Our target is a peptidyl-prolyl cis-trans isomerase from Pseudomonadota.

Here is its sequence: MKKFTLSLASSVVIASLLTACGGGSDSGDSGGTPTPPPTPEPTPELAQDYCYTMSTSMGDIGLAIDTTNTPITGENFKQYVDAGFYDGLIFHRVIHQFMVQTGGFKPGLIYSEGNDPIVNESAVGFSNLRGTLSMARGSAANSASSQFFINSVDNEFLDKANAQDGYGYAVFGQVFEGIEVVDQMDIVDTANAVSDNSGTFQDVPVEDIVISSISEITCPAT

And here is the minibinder we start from: MKKKKLKLEDGISVFAFATSPERVILVVVVEDEEGKTVYYGMLLKGKLLKLWGIDEDISDEEREKLKELLKEVVEEYKEEIKELAEEVKE

Backbone model:
Amino acid sequence: MKKFTLSLASSVVIASLLTACGGGSDSGDSGGTPTPPPTPEPTPELAQDYCYTMSTSMGDIGLAIDTTNTPITGENFKQYVDAGFYDGLIFHRVIHQFMVQTGGFKPGLIYSEGNDPIVNESAVGFSNLRGTLSMARGSAANSASSQFFINSVDNEFLDKANAQDGYGYAVFGQVFEGIEVVDQMDIVDTANAVSDNSGTFQDVPVEDIVISSISEITCPAT
Amino acid sequence: MKKKKLKLEDGISVFAFATSPERVILVVVVEDEEGKTVYYGMLLKGKLLKLWGIDEDISDEEREKLKELLKEVVEEYKEEIKELAEEVKE
């Protein structure tokens, strides 16, 4: 477990930032026209390649998974679903006004070990907007395996372009139905909890939120 | 979303991300010889309500130090944080 020491020295840090303030423009002057700079490629839209109903103790959530733009991440999720890996797992970490996280623990915080970690596909540039699914991971960029979270609000600070760890979090799907179930999860009572095998967990729902199944369905018409 | 770097000293940087007029995420980056560790704090309506890390095991000692740092940053940069949040469209 990492330790750190915070200095209390009052150093004012002057930072010149390029603001990402939504008026996105270079202040280019075009008098004597060089070749325009390359236009950034647009981020593709999330595909709906495989769709699922995730049935939980708090209700059903419809998920659409992108295996076109995030093929490693999307296929990884599909493999866990096909194996029944998520059945009986809990949402073990819920933070109000942020996200709900699952895919790693059974009731009692009993760890379910996933497959080998996958590469982080955050470079695609999908934004961690409300209702998107993103891979949970440790500090290493390529450390995600089975755990994922659903953004309950817009969390653009997690996007690769904004991430202060330089990696960001890989969005690979979205909720197309049942976002109100996510909102109900987002506000549940939580507490610290202790696992017999792995120490203290924070932000654990007091009453377990359990995935009963994730079942493939036909994707909705777009 | 609007962002601003607020504080940097001796391997510690704090960034503010205004994600709505009422919600600001403070991102603390601690860099040492082992690498970067990232922590998060949430301001909701100007009040620091939540602290978390990538790993869920923030020790009580780390939490208290982080809380003290972020309270100082919020007080020192109160007007800058407020202005940043006001620039966000809902």

Every structure and every verdict on binding here is a computed prediction, and none has been checked by experiment.

## Candidate 1: position 19

We begin in the binder's second strand, with T to E at position 19. The short version: likely better binding. The threonine only grazes the target's F157. The longer glutamate lies against the target's N155, E156 and F157, and hydrogen bonds to the backbone of E156 and F157.

Those residues sit at the start of a helix, where exposed backbone NH groups often welcome a carboxylate. That plausibly outweighs having the negative charge of the target's E156 nearby. The binder also shifts, and its M1 and Y40 lose touch with the target's N162 and L158, respectively. We carry E19 forward.

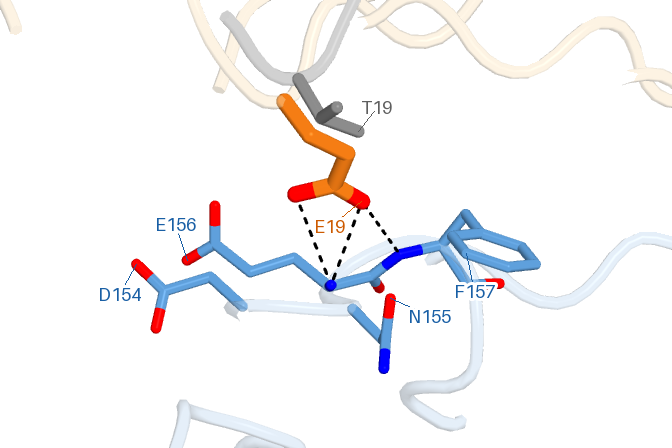
T to E at position 19, with the old side chain in gray, the new one in orange, and the target's D154, N155, E156 and F157 in blue. Here and below, any dashes link polar atoms that lie close in one sampled model; a bond that most other predictions lack is treated as absent in the text.

## Candidate 2: position 23

Now to the third strand, and R to P at position 23. Following this change, the complex is predicted to bind far worse than with the best design so far. The arginine hydrogen bonds to the target's N155 and to the backbone of its Q97 and D154. Proline can donate no such bonds, and it only brushes Q97.

Proline also fits poorly in most strands, so the binder's own structure may suffer. The pose moves too, bringing the binder's E19 near another negative charge, the target's D154. We keep the arginine.

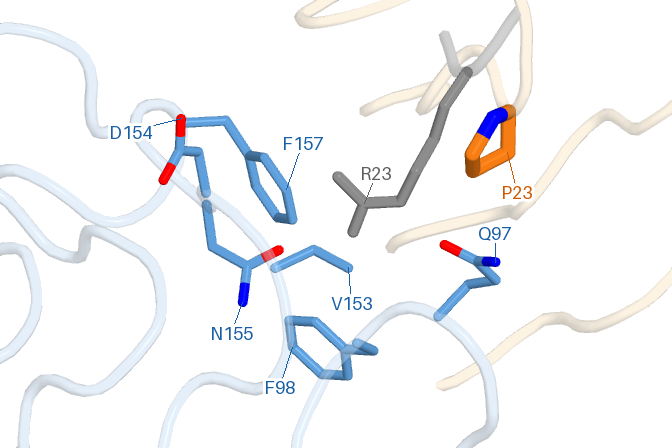
R to P at position 23, shown with the target's Q97, V153, D154 and N155.

## Candidate 3: position 23

At the same spot, we have R to Y at position 23. In the prediction, this change seems to hurt a great deal. Tyrosine rests against the target's Q97, but the arginine's hydrogen bonds to Q97, D154 and N155 are gone.

Notice what this adds. Tyrosine is large and comfortable in a strand, so proline's awkward backbone cannot explain both results. What the two share is the loss of those hydrogen bonds, which makes that the likelier cause. The binder's R23 stays.

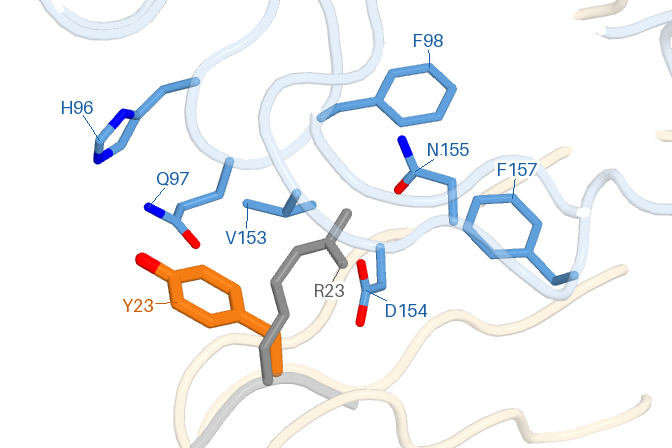
R to Y at position 23, beside the target's H96, Q97, F98, D154 and N155.

## Candidate 4: positions 4 and 40

Here two changes arrive together: K to Y at position 4, in the first strand, and Y to I at position 40, in the fourth. In brief, binding is likely much worse. The binder's K4 touches the target's L17, whereas tyrosine there finds no lasting partner. At position 40, isoleucine still meets the target's F157, though it has no aromatic ring to offer.

Meanwhile the binder moves, and its E19 loses contact with the target's N155 and E156, including the hydrogen bond to the E156 backbone. That may be part of the cost, but we can't say which change is responsible. Neither goes forward.

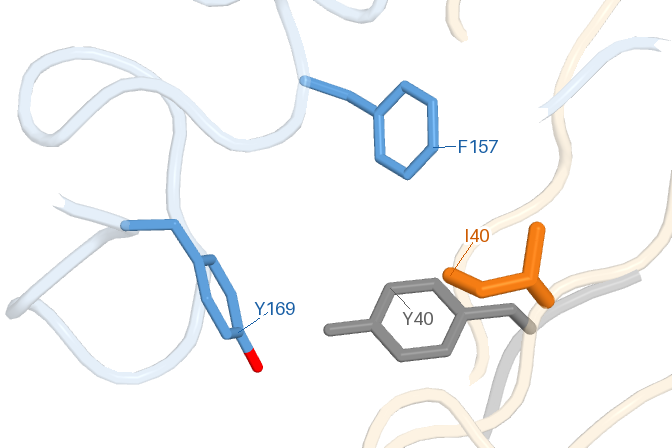
Y to I at position 40, with the target's F157 and Y169.

## Candidate 5: positions 52 and 54

Next come W to F at position 52, in the fifth strand, and I to M at position 54, in the loop after it. Following these changes, the modelled complex shows improved binding. At 52, tryptophan lies against the target's F98 and F157, while phenylalanine lies against I95 and F98. At 54, isoleucine touches the target's S139, while methionine settles among F98, F149, L158 and Y169.

A flexible, nonpolar side chain suits that largely aromatic cluster. As the pose adjusts, the binder's D55 also gains a salt bridge to the target's R137 and a hydrogen bond to its Y169, and the binder's K50 meets the target's I95. It's tempting to credit the methionine, but neither change is tested alone. Both join the best design so far.

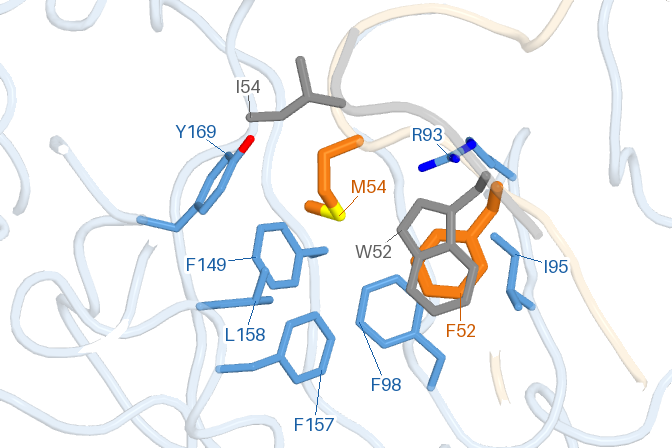
W to F at position 52 and I to M at position 54, among the target's I95, F98, F149, F157, L158 and Y169.

## Candidate 6: position 42

Back in the fourth strand, take M to Q at position 42. This change seems to do nothing for predicted binding. Methionine leans on the target's Q97, and glutamine instead hydrogen bonds to the backbone of neighboring H96. The binder's R23 also picks up the target's V153. A polar group must give up water to make a hydrogen bond, so this may be an even trade. We stay with M42.

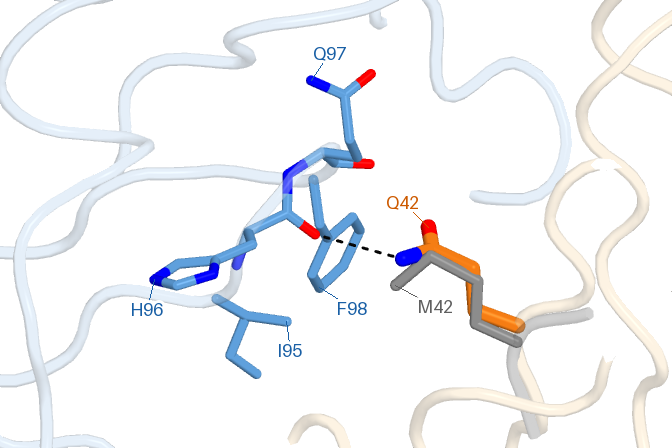
M to Q at position 42, next to the target's I95, H96, Q97 and F98.

## Candidate 7: position 45

This candidate reverses a charge in a binder loop, with K to D at position 45. The short answer is likely no change in binding. Neither lysine nor aspartate makes a sustained contact with the target, which is presumably why the sign of the charge matters so little here. K45 remains.

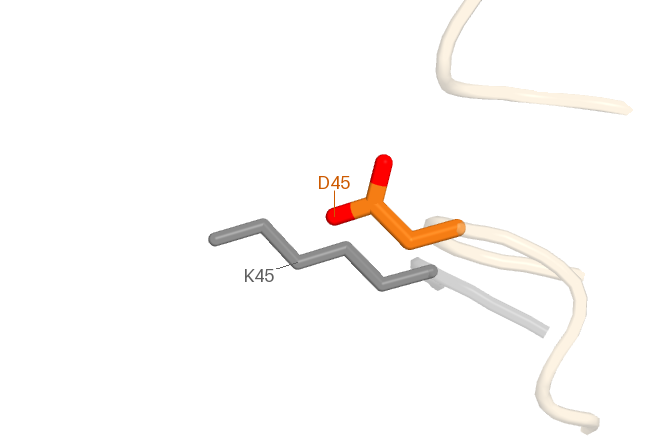
K to D at position 45, with no target residue near enough to draw.

## Candidate 8: position 69

We move to the binder's helix for L to V at position 69. After this change, computed binding is essentially unchanged. The smaller valine touches the target's L6, just as leucine does, so either nonpolar side chain appears adequate. The binder's E9 and L66 gain contacts with the target's A9 and L6, respectively, without evident benefit. We keep L69.

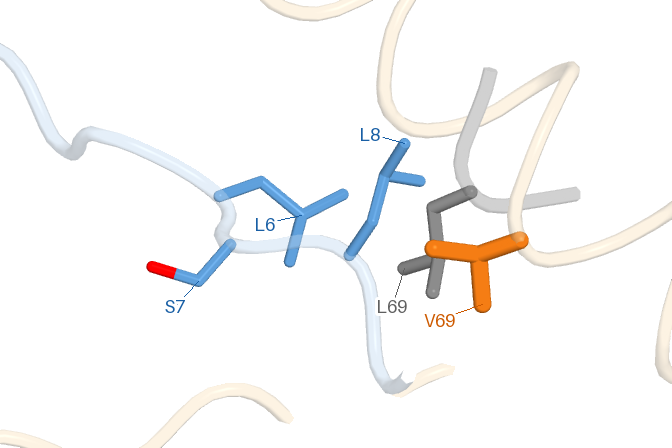
L to V at position 69, alongside the target's L6, S7 and L8.

## Candidate 9: position 62

In the same helix, we have E to V at position 62. The change seems to make no difference to modelled binding. Glutamate and valine both sit against the target's F4. You might expect a phenyl ring to prefer the nonpolar neighbor, but no advantage shows. Elsewhere, the binder's R23 gains the target's V153, while the binder's F17 loses the target's Q164. E62 stays.

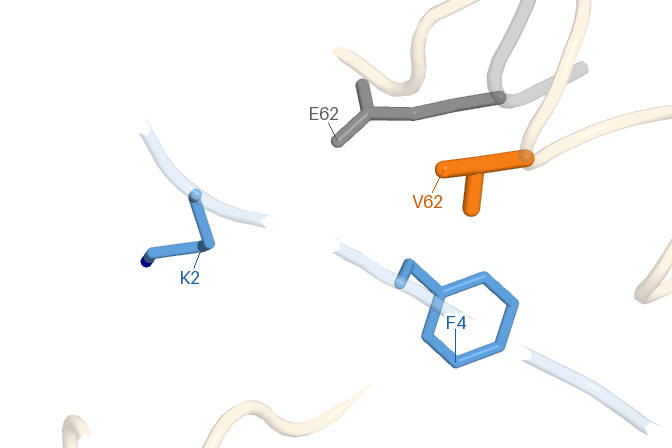
E to V at position 62, near the target's K2 and F4.

## Candidate 10: position 36

Now consider K to Y at position 36, in the fourth strand. In short, binding is likely about the same. Lysine hydrogen bonds to the backbone of the target's Q164, and tyrosine swaps that for contact with the adjacent D165.

The binder repositions, and its F17 and V27 come away from the target's Q164 as well. That suggests this target loop tolerates more than one arrangement. We hold on to K36.

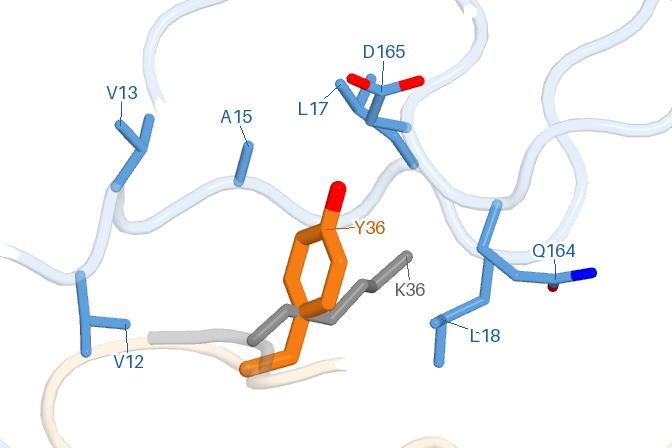
K to Y at position 36, with the old binder laid onto the new pose and target residues including L17, L18, Q164 and D165.

## Candidate 11: position 53

In the loop after the fifth strand, we have G to K at position 53. Following this change, the complex shows better predicted binding. Glycine and lysine both hydrogen bond through their backbone to the target's R93, so the local contact doesn't explain the result.

The pose does shift. The binder's D57 now meets the target's F201, and its R23 meets the target's V153. In exchange, the binder's F17 leaves the target's Q164, and its R63 loses a hydrogen bond to the target's Q202. Perhaps replacing a flexible glycine steadies the loop, but that is only an inference. K53 becomes part of the best design so far.

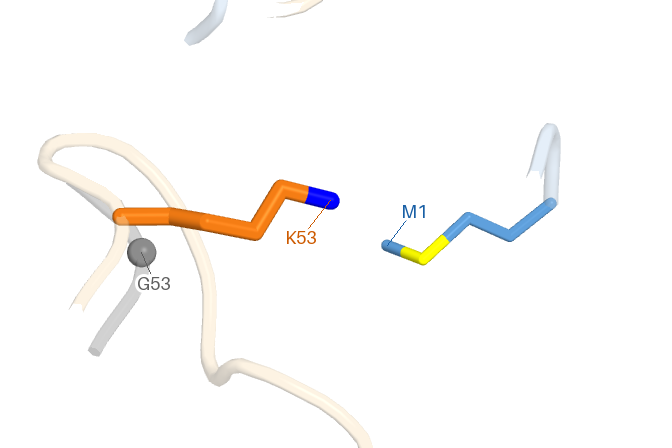
G to K at position 53, drawn with the target's M1.

## Candidate 12: position 15

We return to the second strand for F to H at position 15. This change seems to leave predicted binding where it is. Phenylalanine rests on the target's Q164, and histidine keeps that contact while adding a hydrogen bond to it.

As the binder moves, its F17 regains the target's Q164, and its D55 trades the salt bridge with the target's R137 for a hydrogen bond to the backbone of S139. The gains and losses may simply cancel. F15 stays.

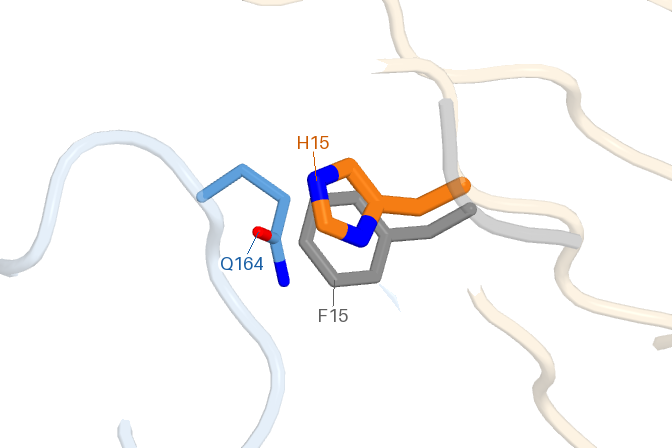
F to H at position 15, beside the target's Q164.

## Candidate 13: position 15

At that same site comes F to Q at position 15. The short version here: likely no change in binding. The pose shifts, and glutamine only skims the target's Q164, where phenylalanine makes fuller contact. Taken with the histidine result, this suggests that neither a ring nor a hydrogen bond at this position is decisive. We continue with F15.

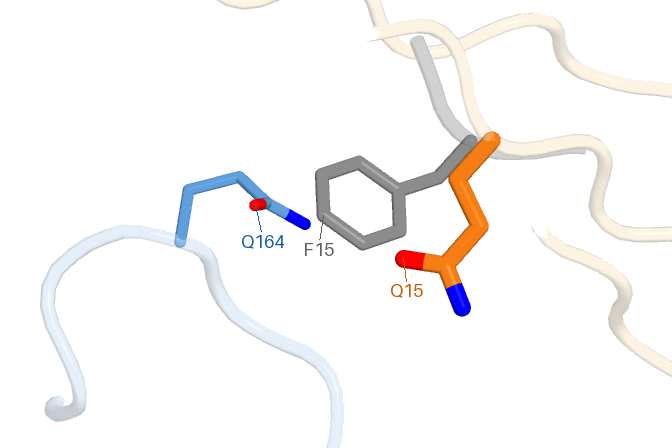
F to Q at position 15, shown with the target's Q164.

## Candidate 14: position 5

Over in the first strand, we have K to Y at position 5. With this change, the modelled complex binds about as well as before. Neither side chain holds a contact with the target. The binder settles differently, bringing its Y39 and K65 against the target's L6, to no apparent effect. We keep K5.

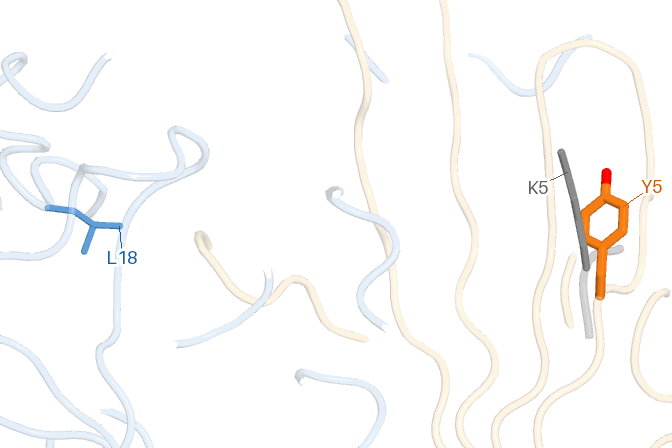
K to Y at position 5, with the target's L18.

## Candidate 15: position 76

On the binder's helix, take E to K at position 76. The change seems neither to help nor to hurt predicted binding. Glutamate has no stable partner, while lysine lies against the target's V12 and hydrogen bonds to its backbone. The pose moves, and the binder's D55 loses some contact with the target's R137. As in other candidates, an extra contact near the target's N terminus appears to count for little. E76 stays.

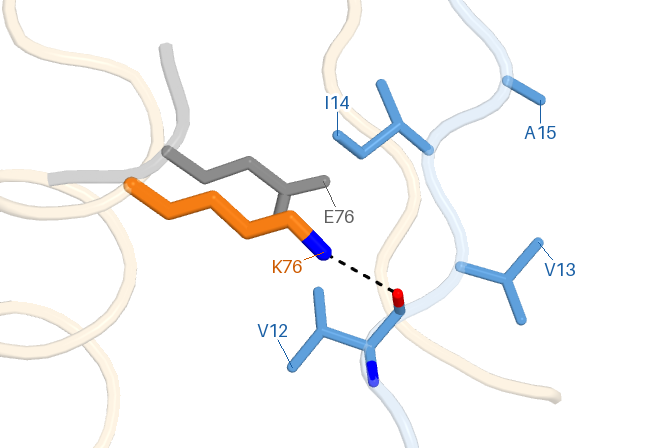
E to K at position 76, near the target's V12, V13, I14 and A15.

## What this target wants

The best design overall is candidate 11. It carries T to E at position 19, W to F at position 52, G to K at position 53 and I to M at position 54. It is predicted to bind far better than the starting design, and its interface is modelled with confidence.

Here is its sequence: MKKKKLKLEDGISVFAFAESPERVILVVVVEDEEGKTVYYGMLLKGKLLKLFKMDEDISDEEREKLKELLKEVVEEYKEEIKELAEEVKE

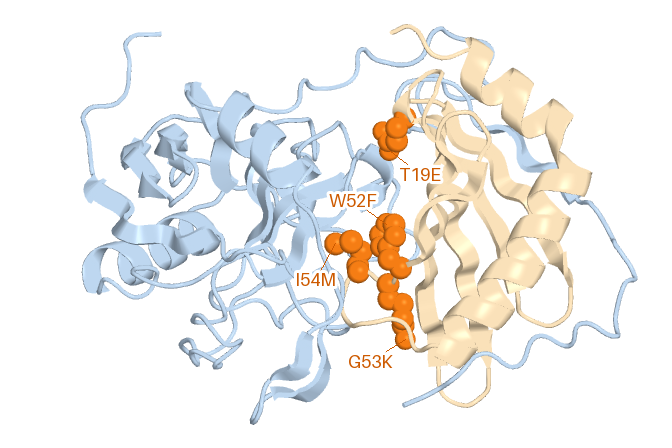
The whole final complex, with the target in pale blue, the binder in pale orange, and the side chains that differ from the start as orange spheres.

So what do the predictions favor? First, polar side chains that reach the target's backbone. Arginine at binder position 23 links the target's Q97 with its D154 and N155, and glutamate at position 19 engages the start of the target helix at E156 and F157.

Second, they favor nonpolar side chains around the target's F98. Phenylalanine at binder position 52 and methionine at 54, supported only as a pair, cover that residue along with the target's I95, F149, L158 and Y169. Between them, lysine is preferred to glycine, for reasons that remain uncertain. In the final model, this binder loop also holds the target's R93 through its backbone and R137 through D55, while the binder's F17, I25 and Y40 gather around the target's F157.

The predictions argue against giving up the arginine's hydrogen bonds at position 23, and against combining tyrosine at 4 with isoleucine at 40. They are indifferent to the changes tried at binder positions 5, 15, 36, 42, 45, 62, 69 and 76, and show no reward for added contacts with the target's N-terminal stretch. They favor a binder that keeps its hydrogen bonds from positions 19 and 23 and fills the target's aromatic cluster beside them.